User: An asparagine sits in a loop at the binding site of my target, a VRR-NUC domain-containing protein from Staphylococcaceae. How does this antibody Fv meet it?

Target: MRENKIEQHLKNEIEKMNGMCLKFTSSIRGVPDRIILLPENRIYFVELKNEKGRLSKTQKYVHKQFKKLGVHVYVPYSKSEVDKFIDEVCKNGN

Starting binder: VH: QVQLVQSGAEVKKPGSSVKVSCKASGGDFDKYNFHWVRQAPGQGLEWIGRIITLYDKTNYNQKFKGRATITADKSTSTAYMELSSLRSEDTAVYYCARLWGGRRGYSAYWGQGTLVTVSS VL: QIQLTQSPSSLSASVGDRVTITCSASSSVSYMYWYQQKPGKAPKAWIYYTSNLESGVPSRFSGSGSGTDYTLTISSLQPEDFATYYCQQLYSLPYTFGGGTKVEIK

Predicted starting complex, target first:
């Protein structure tokens, strides 16, 4: 399965921070695409969309279940929104 | 304070290999990417590749066509770059560097450089 | 791969002059990174994330830009600023550098 340019951009940014950007899969449909692991016990879930993408009904439902457990799912729709996620959420010094 | 100390200058014959070391001190070695960059005499900077020390993933500039090998030894906090099948145009100063990781993150640090001279 | 074109390749300026160096990318990058290098020395980290000055960099330096076009500006050139300045992108592998801009004193 080919990674798209937005997905590759996210992976590149996480790897520059010496982290892992892994595919996340489950028997439950609608789980986020990616799990991100960063140094100092930082874990994030990301659902990647292109600029015209939309969350499916199944994805909306599953993201709501994550939120009930206190787990936020981030949904960037562009490379610039990935940049905002990195800058505003993944803050870890410089 | 982070320091990157590289191995000494080398003189090599065409067709041979060179392995340059880069010892890091002053921080957790396995939290950083390490990059290799070269500069031929009177020329600009050229990115060779990097290693992601968390799980030893490497990426290389395709220009080197599989001749470069980057490794890390976490027990000695040392990164290595080996360049094989040396040619005269590989004569350069070779730098290791720790470059910026995130928007706000790690300061960039460069080693002092290692001159590799390839001559017959 | 993304090519970075620096302009000018060299310049000659007087102490006190305002100096502007440009770096143009062949495709959009999110940020630009800058290094200062003096003869016989390793490059020094100078500006990161387009506009942030590295520790110890004088406030007369600034960086700006977006998309494909980025600049490094020295508001009032000082004798210690004579060096070659390189831009680099960290957006897409391979992480390419610009060709450098050599700043010399008149």

Reply: That asparagine is target N18, numbering sequentially along each chain. Heavy CDRs 1 and 2 hydrogen-bond to it, while basic heavy-chain residues pair with target E15, E40 and D87. All structures and binding effects here are computed from a model's assessment of the interface, not measured.

User: Does heavy T53Q reduce the binder's hold on the target?

Reply: Yes, the predicted hold is greatly reduced. Heavy T53, in CDR2, hydrogen-bonds to target N18 through both backbone and side chain. With glutamine, the binder cannot be placed reliably, perhaps because the longer side chain does not fit so close to the loop. The start remains the incumbent.

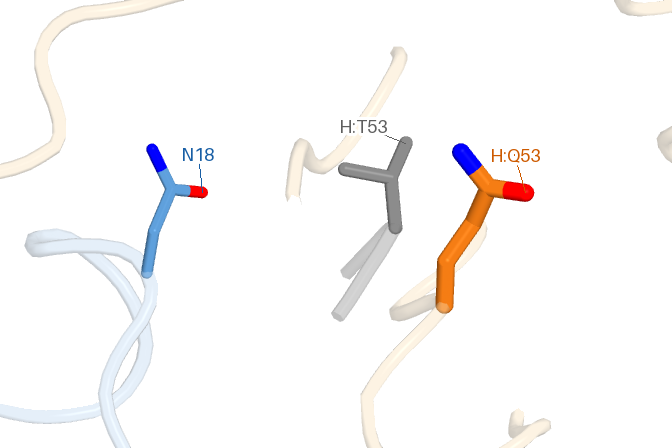
Heavy T53Q beside target N18, with the old side chain gray, the new one orange and target residues blue. These views use one predicted model apiece and draw its polar contacts as dashes; the discussion ignores those that don't recur across predictions.

User: How does heavy D28T with heavy L54T change binding?

Reply: It boosts predicted binding, making this the incumbent. Heavy position 28, in CDR1, has no lasting contact either way. Heavy L54 rests against target N18, G19 and M20; threonine gives up G19 but adds hydrogen bonds to N18's backbone and side chain. A hydroxyl plausibly suits this polar spot, though the trial isolates neither replacement.

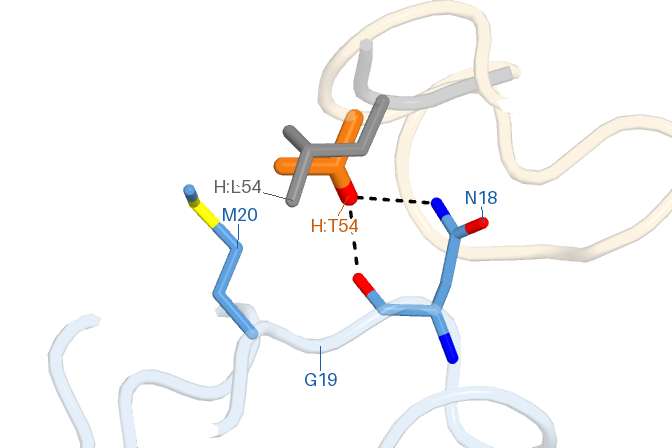
Heavy L54T beside target N18, G19 and M20.

User: True or false: heavy T54L with heavy Y55I makes a weaker binder.

Reply: True, it is predicted to be far weaker. Restoring leucine removes threonine's hydrogen bonds to target N18. Isoleucine, next door, loses both tyrosine's hydrogen bond to target E15 and its packing against M20. Losing either hydroxyl may contribute.

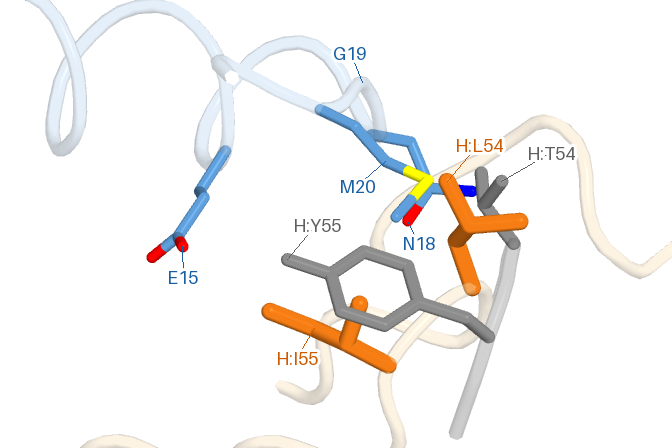
Heavy T54L and Y55I beside target E15, N18, G19 and M20.

User: Does light Y95I loosen the hold?

Reply: Yes, the modelled hold is reduced. Light Y95, in CDR3, lies against target K16, whereas isoleucine makes no consistent contact. Heavy R103 gains packing against target D83 without making up the difference. The aromatic ring may help shape this part of the binder.

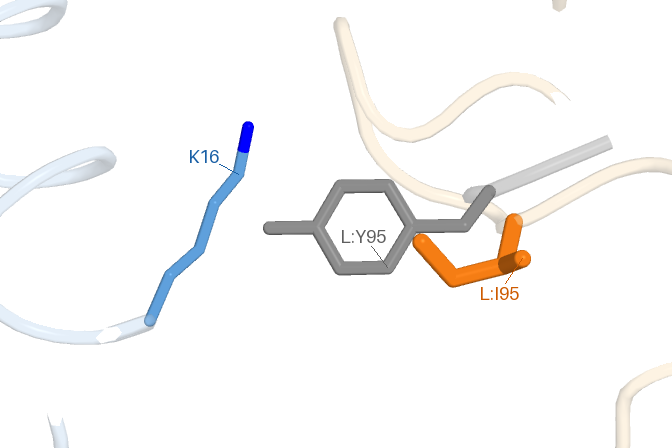
Light Y95I beside target K16.

User: Explain briefly what heavy I52E, T53L and Y106N do together.

Reply: They severely erode predicted binding. In the incumbent, heavy I52 sits against target E15 and N18, heavy T53 bonds to N18, and heavy Y106, in CDR3, bonds to target K16's backbone and touches N92. The variant has no dependable bound arrangement. Repulsion between the new glutamate and target E15 is plausible, as is crowding by leucine.

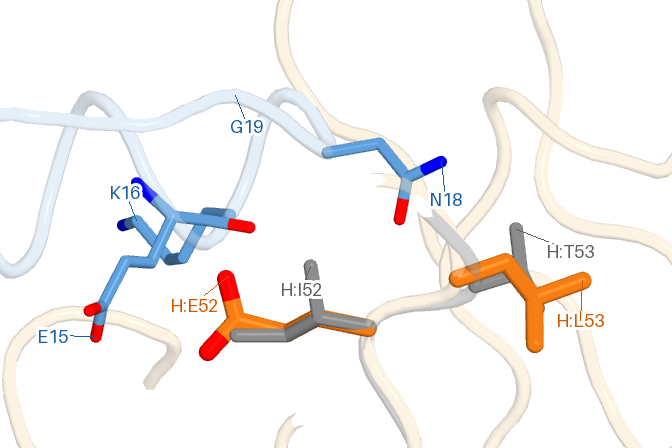
Heavy I52E and T53L, overlaid on the earlier design's pose, near target E15, K16, N18 and G19.

User: True or false: heavy N33Y weakens binding.

Reply: True, computed binding becomes weaker. Heavy N33, in CDR1, hydrogen-bonds to target N18 and the backbone of E15 while resting against K16. Tyrosine keeps only that packing, and neighbouring contacts shift. A small amide seems better suited to these polar partners than a bulky ring.

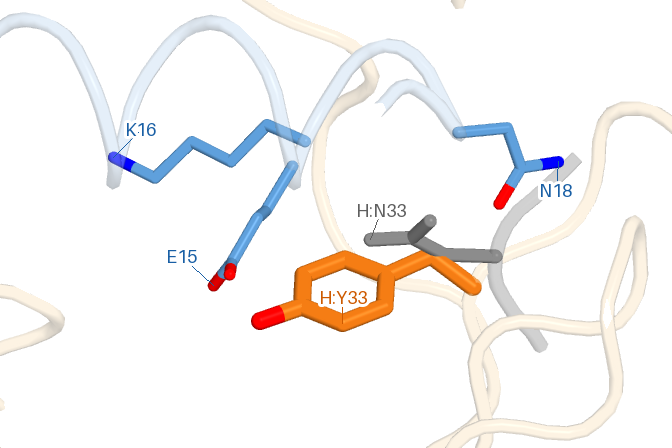
Heavy N33Y beside target E15, K16 and N18.

User: Does heavy N33Q with heavy G105W reduce the hold?

Reply: Yes, the predicted hold drops sharply. Glutamine retains asparagine's contacts and adds a bond to target K16's backbone. Heavy G105, in CDR3, grazes target N92, while tryptophan finds no steady partner. Elsewhere, heavy D30 loses its bond to target N18 as heavy K31 gains one. These contacts do not readily explain so large a drop.

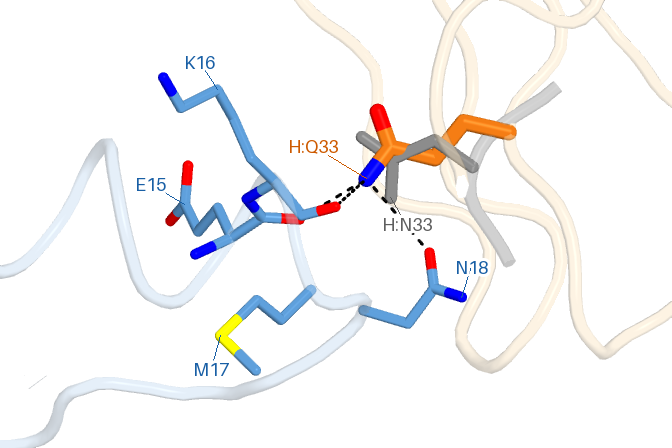
Heavy N33Q beside target E15, K16, M17 and N18.

User: How does binding change with heavy K31Y and T54L?

Reply: It erodes badly in the prediction, with no trustworthy placement of the binder. Heavy K31, in CDR1, lies along target P39 and E40 and forms a salt bridge with the latter. Tyrosine lacks that charge, and leucine lacks the hydroxyl that heavy T54 offers target N18, so both may cost something.

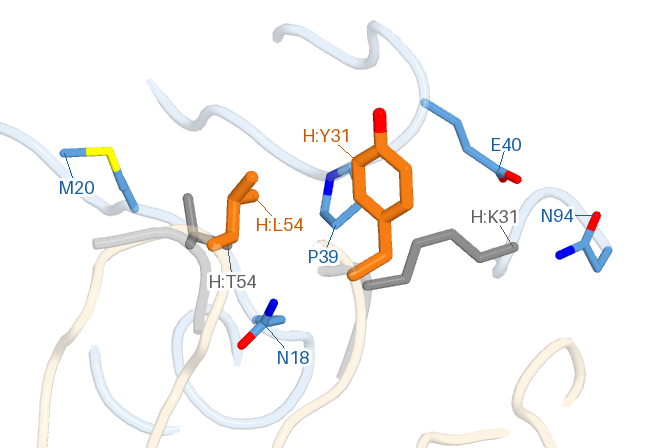
Heavy K31Y and T54L, overlaid on the earlier design's pose, near target N18, M20, P39 and E40.

User: True or false: heavy Y106L makes a weaker binder.

Reply: False; predicted binding barely shifts. Leucine loses tyrosine's bond to the target K16 backbone and its contact with N92, suggesting that these are dispensable. The incumbent keeps tyrosine.

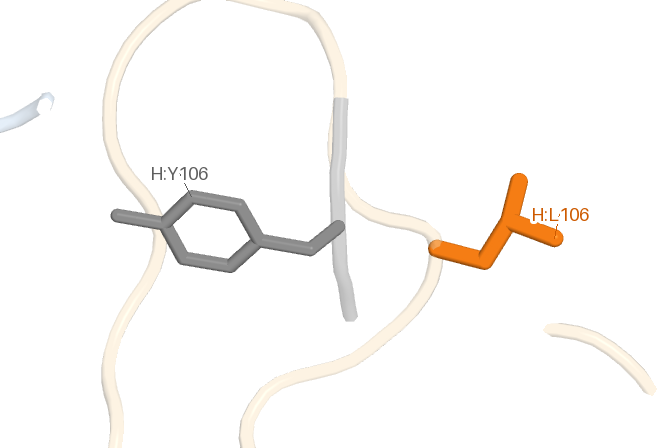
Heavy Y106L, with the old binder overlaid on the new pose.

User: Do heavy I52V, K57V and G102M together loosen the hold?

Reply: Yes, the modelled hold is much looser. Heavy V52 preserves packing against target E15 and N18, but heavy V57, also in CDR2, forfeits the salt bridge to E15, even as it removes a like charge near target K11. In CDR3, heavy G102 only brushes target M17, whereas methionine reaches P39 and E40, and heavy R103 switches from target D87 to E40. Disturbed charge pairing is a possible cause.

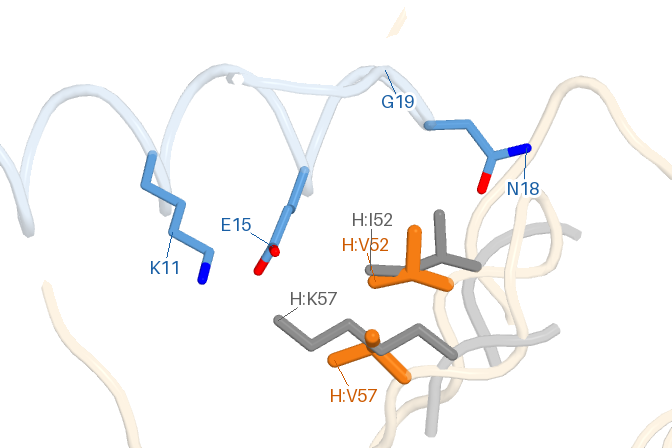
Heavy I52V and K57V beside target K11, E15, N18 and G19.

User: Explain briefly how heavy K31V changes binding.

Reply: It greatly erodes predicted binding, leaving the binder's position uncertain. Short, neutral valine cannot reproduce lysine's salt bridge to target E40. As the sole replacement, it suggests that this spot needs a long, positive side chain.

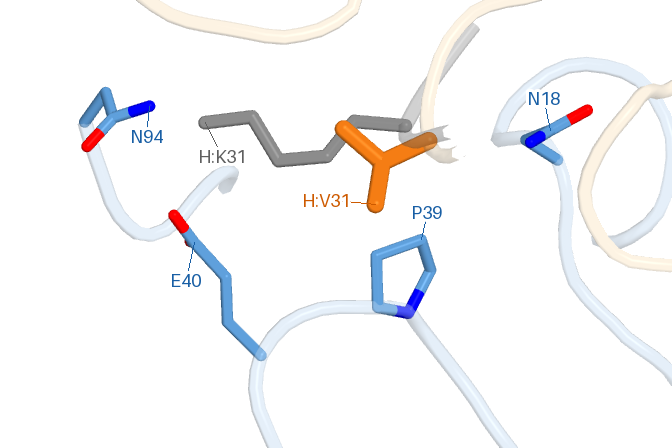
Heavy K31V, overlaid on the earlier design's pose, near target N18, P39, E40 and N94.

User: True or false: heavy R50K weakens binding.

Reply: True, it is expected to be weaker. Heavy R50, in CDR2, forms a salt bridge with target E15, while lysine merely skims K16. Heavy R103 again leaves target D87 for E40, close to positively charged R42. Charge alone seems insufficient at heavy position 50; arginine's reach and broad tip probably matter.

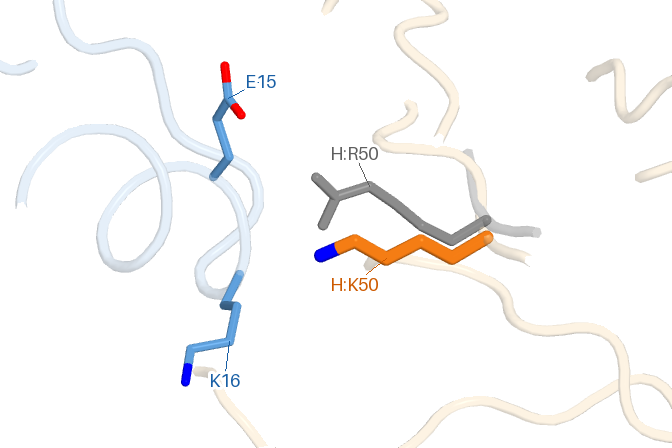
Heavy R50K beside target E15 and K16.

User: Does light Y95F reduce the hold?

Reply: No, the predicted hold becomes firmer, and this becomes the incumbent. Like isoleucine, phenylalanine loses the contact with target K16, so local contacts do not explain the gain, though keeping the ring may matter. Elsewhere, heavy Y55 gains contacts with target G19 and heavy R103 with target D83, while heavy K31 and N33 lose some packing.

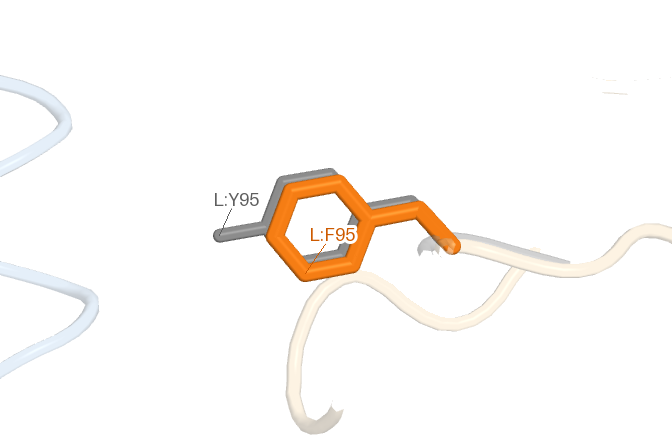
Light Y95F, with the old binder overlaid on the new pose.

User: How do heavy T53I and Y106W change binding?

Reply: They erode computed binding drastically, and no reliable complex emerges. In the incumbent, heavy T53 hydrogen-bonds to target N18, while heavy Y106 has no persistent contact. Losing threonine's hydroxyl fits the earlier trials at that position, but tryptophan's bulk could also contribute.

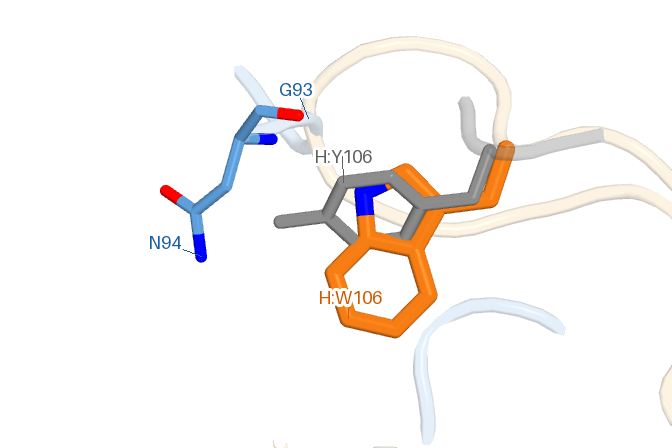
Heavy Y106W, overlaid on the earlier design's pose, near target G93 and N94.

User: True or false: heavy I52L, heavy R104K and light Y31N together make a weaker binder.

Reply: False, it is predicted to be stronger, and all three carry forward. Heavy L52 keeps packing against target E15 but not N18. Heavy K104, in CDR3, touches target D87 without arginine's salt bridge. Light Y31, in CDR1, packs against target H9, K79 and D83 and bonds to D83, whereas asparagine only grazes the first two. These losses do not explain the gain; rearranged hydrogen bonds from heavy T53 and T54 to target N18 might, but no single replacement can be credited.

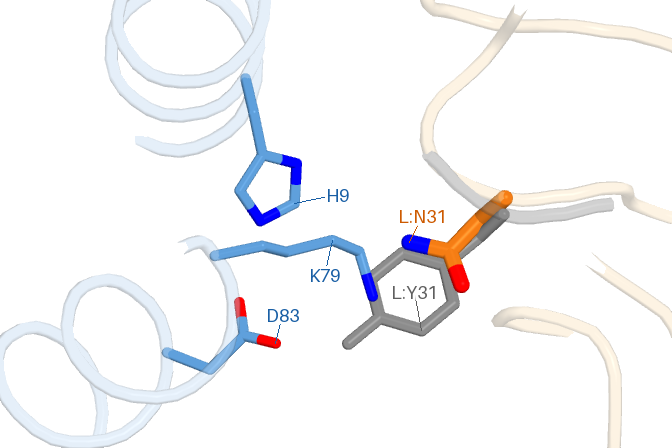
Light Y31N beside target H9, K79 and D83.

User: Which variant ranks highest overall?

Reply: The one with heavy D28T, I52L, L54T and R104K plus light Y31N and Y95F. Its interface is confidently modelled, and its predicted binding is far better than the start's.

Final binder: VH: QVQLVQSGAEVKKPGSSVKVSCKASGGTFDKYNFHWVRQAPGQGLEWIGRILTTYDKTNYNQKFKGRATITADKSTSTAYMELSSLRSEDTAVYYCARLWGGRKGYSAYWGQGTLVTVSS VL: QIQLTQSPSSLSASVGDRVTITCSASSSVSNMYWYQQKPGKAPKAWIYYTSNLESGVPSRFSGSGSGTDYTLTISSLQPEDFATYYCQQLYSLPFTFGGGTKVEIK

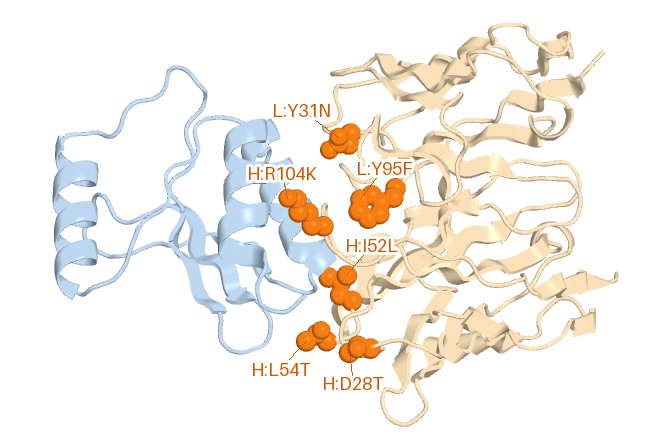
The whole final complex, with the target pale blue, the binder pale orange and side chains that differ from the start as orange spheres.

User: What does this target want from a binder?

Reply: The predictions favor small polar side chains around target N18: threonine at heavy 53, probably also at 54, and asparagine at 33. Beside them, tyrosine at heavy 55 covers target N18 through M20, and an aliphatic residue at heavy 52 meets target E15. They also favor long, positive side chains facing the target's acids: heavy K31 at E40, heavy R50 at E15 and, judging only from contacts, heavy R103 at D83 and D87. Phenylalanine fares best of the residues tried at light 95, while heavy 106 tolerates leucine. They argue against bulk at heavy 33 or 53, removing the charge at heavy 31, and shortening heavy R50.